Designing a minibinder against catabolite repression HPr

How does a small helical protein grip exposed hydrocarbon side chains without stranding the polar groups beside them? That was the problem posed by catabolite repression HPr from Eubacteriales, where the site mixed leucines and valines with hydroxyls, amides and charges. Every structure and outcome here was computed, and none was tested by experiment.

The target sequence was: MTTRTLSLQLEEDFTTHTAALFVSHANVFQSTIRIIAGERSINAKSLLGVVSLGFRQGQQVQVAADGPDEAEAVNALSQFFQSSASA

The starting binder, 63 residues long, was: SLSEAEVDRRHDADFSGMSIPQLEELLSLVTALVRDDPGRARLRKERRMFRAKLMAKKAAAGQ

Folding the sequences together gives this model.
């Protein structure tokens, strides 16, 4: 199992469309992937789970993946939260 | 170690706060996710849940 703690760097509000992109990225991996924020834990492959968590700027979350591609999964999803390219 | 039942209860609560336009977008997006990965039972379940909740909200709002 690979885990990584992040502070979210979101350029704009985390919309429903952005949540679907995140879920799409998570679903390419075989590993199970969870997002933990405080006492809440959601399945990163669940669109409802990601939308309902409601990622906020500066929020601290833990990305946890367990499976054959766990390192790649953590890296890819961490980049999603850290790819805040400002204009 | 969250069970499927705990995840389901949490999802139901979150649905109650969603608007019709948001549910329509979610249904469209989860349908595309199911099309791309039809073996994912969780996504198929979510599509059914979004559709049911959308239909219920439309009935209430379309009075």
């Amino acid at each position: 199992m690979t885990t990584r703690t992040l502070s979210l760097q979101l350029e704009e509000d985390f919309t429903t469309h952005t949540a679907a992109l995140f879920v799409s990225h998570a679903n390419v991996f075989q590993s199970t992937i969870r997002i933990i924020a405080g006492e809440r834990s959601i399945n990163a492959k669940s669109l409802l789970g990601v939308v309902s968590l409601g990622f906020r700027q500066g929020q601290q979350v833990q990305v946890a993946a367990d499976g054959p591609d766990e390192a790649e999964a953590v890296n890819a999803l961490s980049q999603f939260f850290q790819s805040s390219a400002s204009a | 170690s969250l069970s499927e039942a705990e995840v389901d209860r949490r999802h139901d609560a979150d649905f109650s706060g969603m608007s019709i336009p948001q549910l329509e977008e979610l249904l469209s997006l989860v349908t595309a996710l199911v099309r791309d990965d039809p073996g994912r039972a969780r996504l198929r379940k979510e599509r059914r849940m979004f559709r049911a909740k959308l239909m219920a909200k439309k009935a209430a709002a379309g009075q």

In the starting model, the binder's three helices gathered around the target's L47 and L48. Each mutant was compared with its parent, the best design up to that point.

The first mutant, F50W in helix 3, was predicted to bind far worse. The phenylalanine had rested against both of those target leucines, whereas the tryptophan mutant could not be placed with confidence. The larger indole probably did not fit.

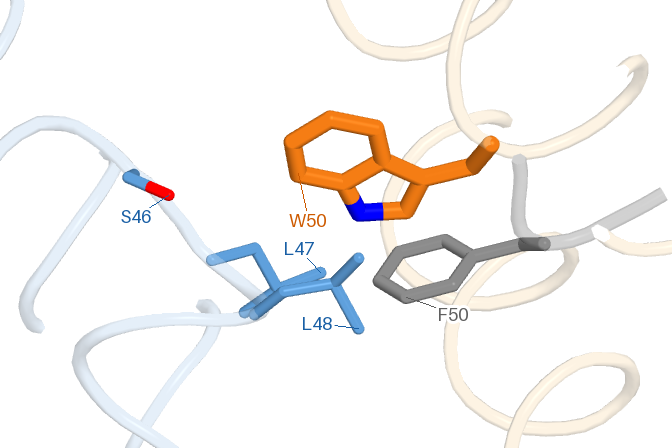
F50W is shown beside target S46, L47 and L48, with the old side chain gray, the new one orange and target residues blue. Only one of the repeated predictions is pictured each time, with dashes for its possible hydrogen bonds; only those that persist from model to model count as bonds in the text.

Together, R10I and L29F were predicted to diminish binding. In helix 1, R10 had lacked a steady partner, while L29 in helix 2 had lain against target T16 and A20. No reliable pose emerged. Crowding by the new ring was plausible, but neither mutation was tested alone.

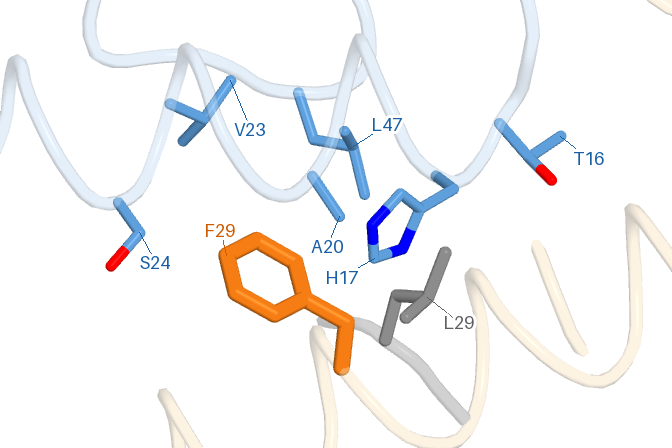
L29F is shown with target T16, A20 and their neighbours.

L26N, in helix 2, was predicted to be very harmful. The leucine had touched target T16, L47 and V51, and the mutant had no dependable pose. An amide there would presumably shed water with little hydrogen bonding in return.

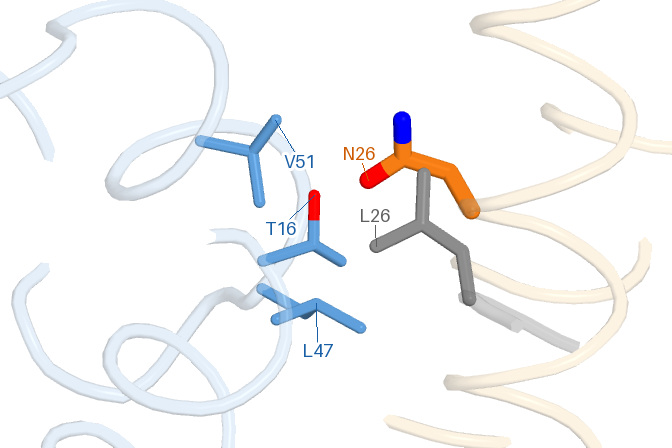
L26N is shown with target T16, L47 and V51.

Q22S, one turn earlier, was predicted to bind far worse. The glutamine had only grazed target T16 and V51, yet serine left the binder's placement uncertain. Such light contacts did not explain the loss.

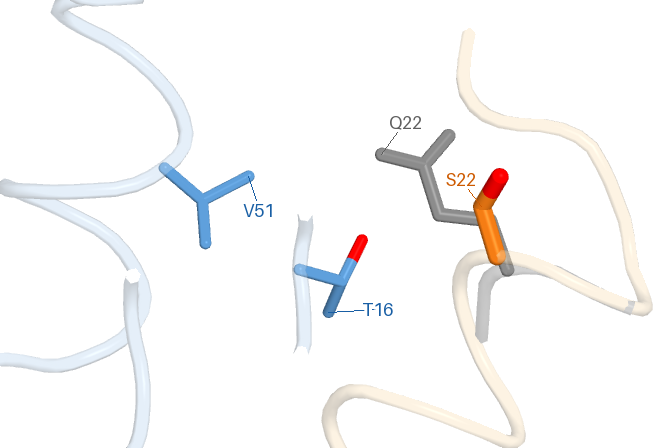
Q22S is overlaid on the parent's pose beside target T16 and V51.

In helix 1, D14L was predicted to be harmful to this parent. The aspartate had hydrogen-bonded to target S52, which a leucine side chain cannot do, but without a trustworthy model of the new complex the cause remained unclear.

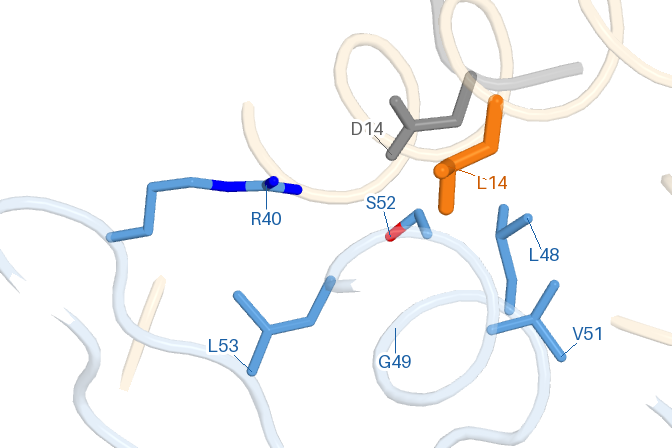
D14L is overlaid on the parent's pose near target R40, V51 and S52.

D37N, in the loop after helix 2, was predicted to boost binding. Both side chains merely brushed target N27, although the binder's R40 gained a hydrogen bond to the backbone of target F29. Removing the charge may have let the loop settle differently. This mutant became the parent.

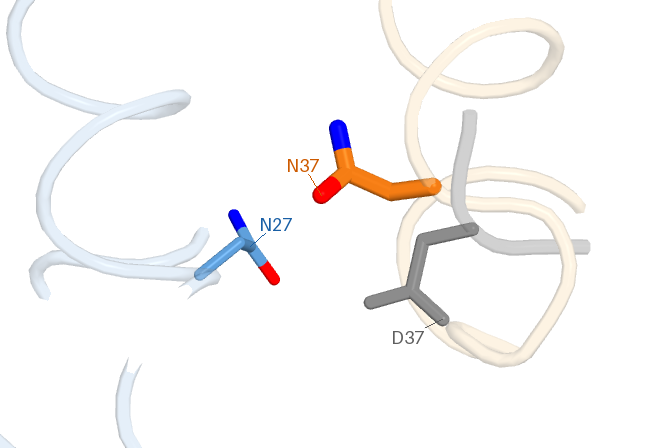
D37N is shown beside target N27.

The helix 2 pair E25Q and V30Y was predicted to bind much worse. Position 25 traded a hydrogen bond with target H17 for one with T16, while the tyrosine kept valine's contact with target L47 and bonded to the backbone of L48. Meanwhile, binder R40 lost its hold on target N27 and F29. The bulky ring may have shifted the binder, though E25Q could have contributed.

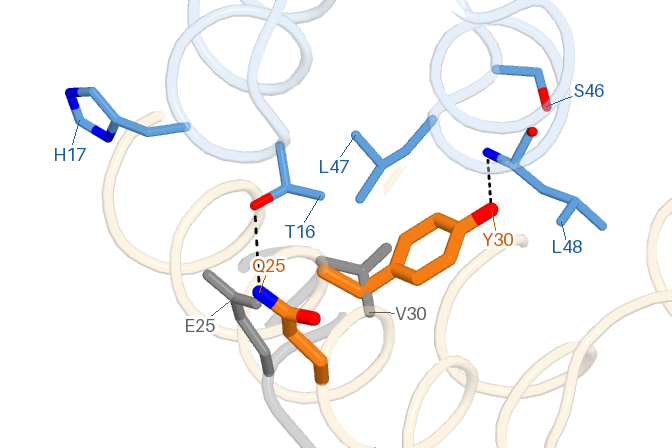
V30Y and E25Q are shown with target T16, H17, L47 and L48.

R42D with E46H, both in helix 3, was predicted to diminish binding sharply. R42 had leaned on target S46, and E46 had hydrogen-bonded to that serine and to the backbone of target L47 and L48. The mutant gave no convincing complex, and the two effects could not be separated.

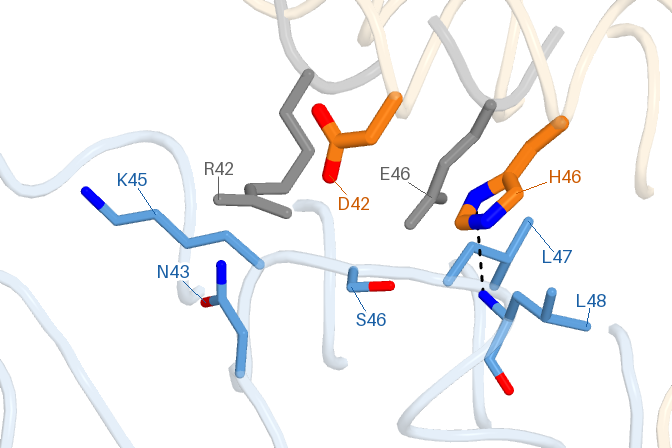
E46H and R42D are shown with target S46, L47, L48 and nearby residues.

E46N alone was predicted to be very harmful, and its pose was unresolved. A glutamate's carboxylate is well suited to accepting hydrogen bonds from a serine hydroxyl and backbone NH groups at once. Asparagine, shorter and neutral, probably could not reproduce that arrangement.

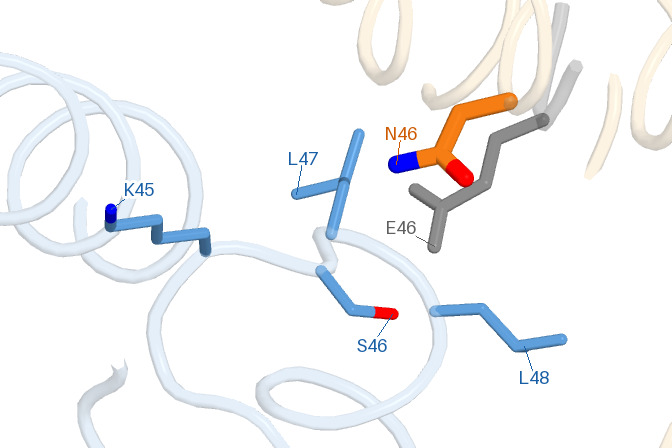
E46N is overlaid on the parent's pose beside target K45 through L48.

Back in helix 2, L33K was predicted to bind far worse. The leucine had nestled against target V23, S24 and L47, while the lysine mutant found no clear position. Burying a charge on this largely nonpolar patch was the likely cost.

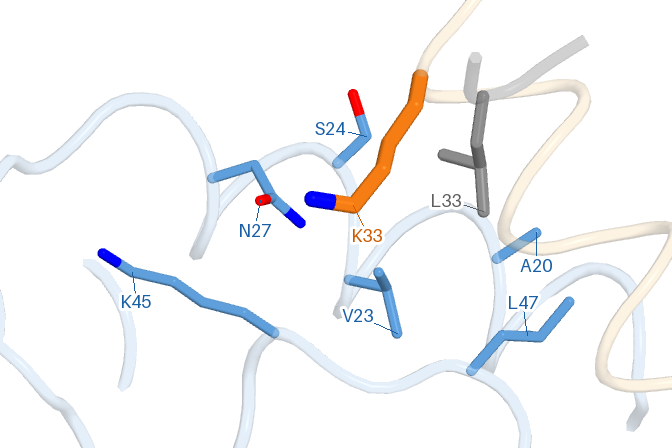
L33K is overlaid on the parent's pose near target V23, S24 and L47.

D14L, now made in the parent carrying D37N, was predicted to bind far better. The aspartate's salt bridge to target R40 and hydrogen bond to S52 gave way to leucine packing against V51 and S52. Binder E46 and M49 also gained packing against target L48. A broader nonpolar surface may have outweighed the lost polar bonds, though the contacts did not explain why the same mutation had fared badly before. It was carried forward.

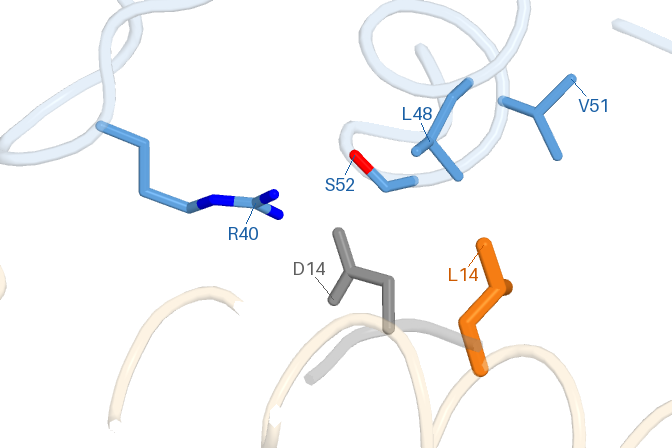
D14L is shown with target R40, L48, V51 and S52.

R42G was predicted to be harmless, with no real gain either. Glycine gave up the arginine's contact with target S46, which suggested that this contact mattered little. The parent was retained.

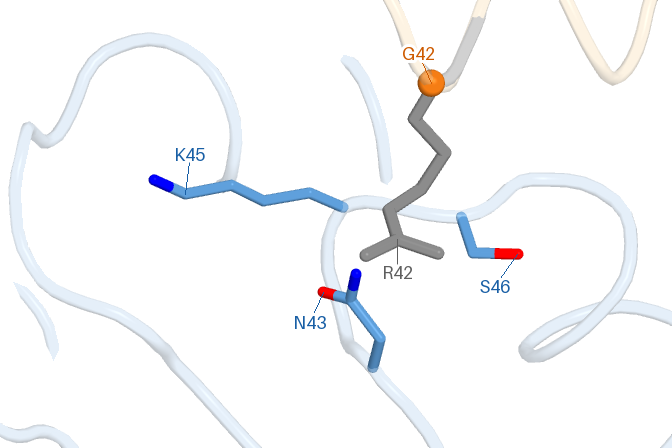
R42G is shown with target N43, K45 and S46.

Combining R40N in the loop with R42Q was predicted to be helpful. Binder R40 had hydrogen-bonded to target N27 and F29, but sat near the positive charge of target K45. Asparagine kept a bond to N27 and made one to the K45 backbone, while Q42 only skimmed target N43 and S46. Binder L2 and N37 gained packing against target R40 and N27, respectively. Relief of charge repulsion was a reasonable explanation, although neither mutation was isolated. Both entered the parent.

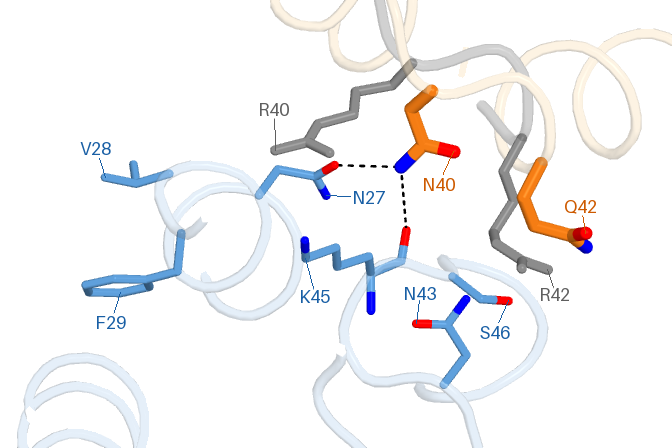
R40N and R42Q are shown with target N27, F29, N43, K45 and S46.

The V30A mutant was predicted to bind about as well as the parent and was not kept. Alanine scarcely reached target L47, so valine's packing there appeared dispensable.

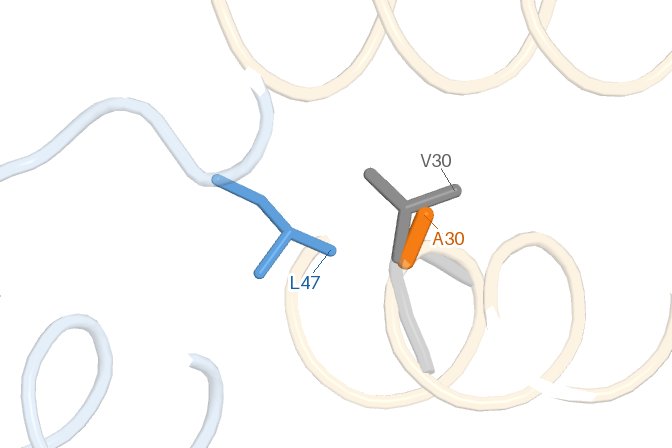
V30A is shown beside target L47.

H11F, in helix 1, was predicted to diminish binding. Both rings lay against target L48, so the contacts offered no clear reason to prefer the more polar histidine.

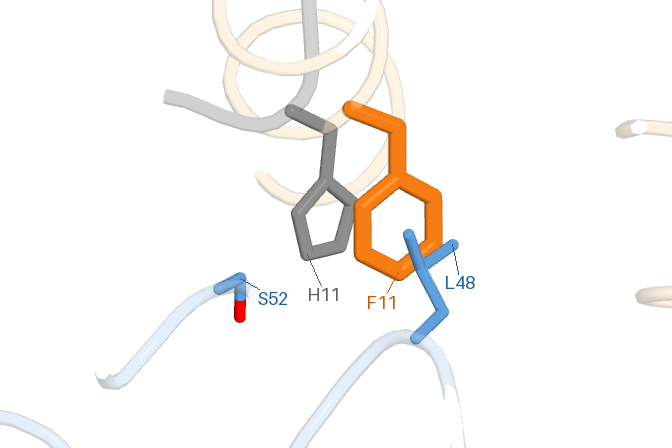
H11F is shown with target L48 and S52.

V30W was predicted to be very harmful. Tryptophan reached target L48 as well as L47, and some contacts formed elsewhere, but binder L2 and R10 came away from target R40, and binder L14 from target S52. Given the tolerance for alanine and the loss with the tyrosine-containing pair, a large ring here seemed to wedge other parts of the interface apart.

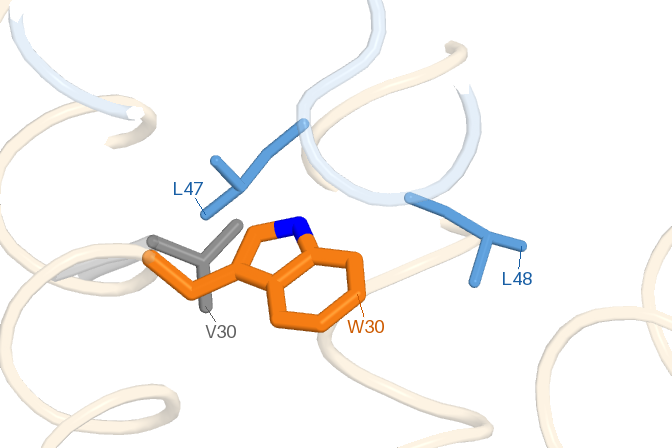
V30W is shown with target L47 and L48.

In helix 1, F15I was predicted to leave binding essentially unchanged. Isoleucine covered target L48 as phenylalanine had, while contacts elsewhere came and went. Nonpolar bulk apparently sufficed without a ring. The parent kept F15.

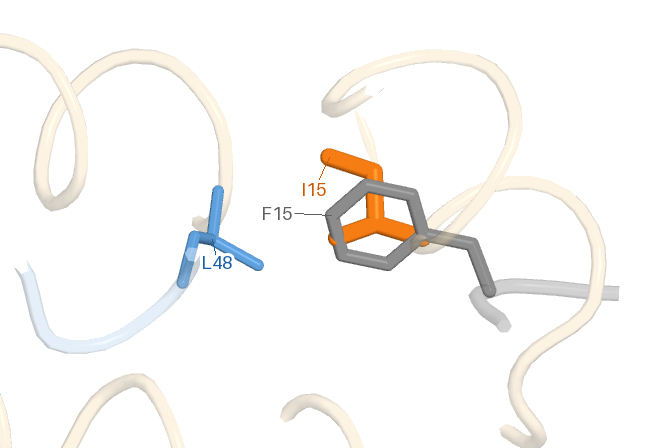
F15I is shown beside target L48.

With E46Y, the design was predicted to bind far worse. No credible pose replaced the one in which glutamate bonded to target S46, L47 and L48. A bulky, neutral phenol was presumably a poor substitute for the carboxylate.

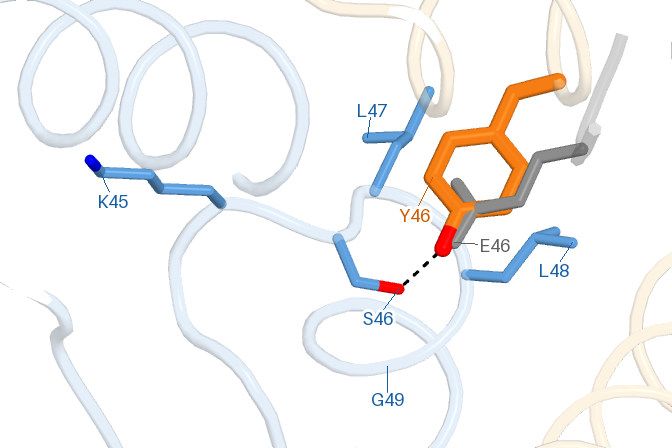
E46Y is shown with target K45 through G49.

L26M in helix 2, paired with M49Y in helix 3, was predicted to be harmful. Methionine extended position 26 from target L47 to T16 and V51, and tyrosine preserved the contact with target L48. Binder H11 and F15 gained contacts, while L2 lost its packing against target R40. These changes did not readily explain the decline, and neither mutation could be blamed alone.

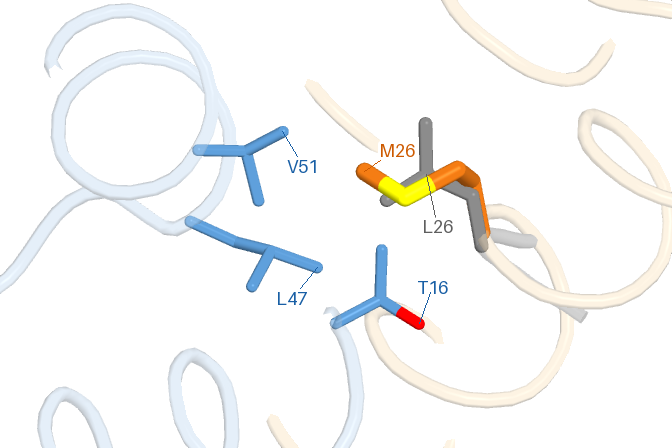
L26M is shown with target T16, L47 and V51.

The best design therefore carried D14L, D37N, R40N and R42Q. It had a confidently modelled interface and was predicted to bind far better than the start.

Its sequence was: SLSEAEVDRRHDALFSGMSIPQLEELLSLVTALVRDNPGNAQLRKERRMFRAKLMAKKAAAGQ

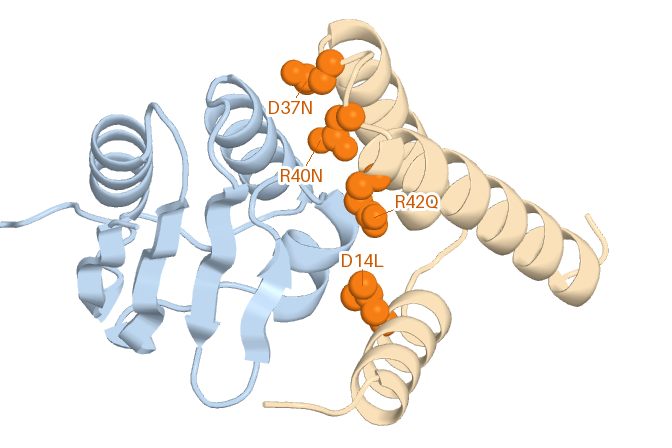
The final complex is shown with the target pale blue, the binder pale orange and side chains that differ from the start as orange spheres.

What, then, did this target want? The predictions favored a glutamate at binder position 46, bonded to target S46 and the backbone of L47 and L48, within a nonpolar surround. Binder L26, L33 and F50 covered those target leucines, and L29 lay along the target helix bearing T16 and A20. Position 15 accepted either phenylalanine or isoleucine, position 11 preferred histidine to phenylalanine, and position 30 did best when small.

At the edges, the predictions favored neutral amides at binder position 37 and, as a pair, at 40 and 42. Leucine at 14 was favored only once N37 was present, a reminder that a mutation's value can depend on its parent. The changes to avoid were replacing E46, putting polar or charged groups at 26 or 33, shortening Q22 to serine, and forcing tryptophan into 30 or 50.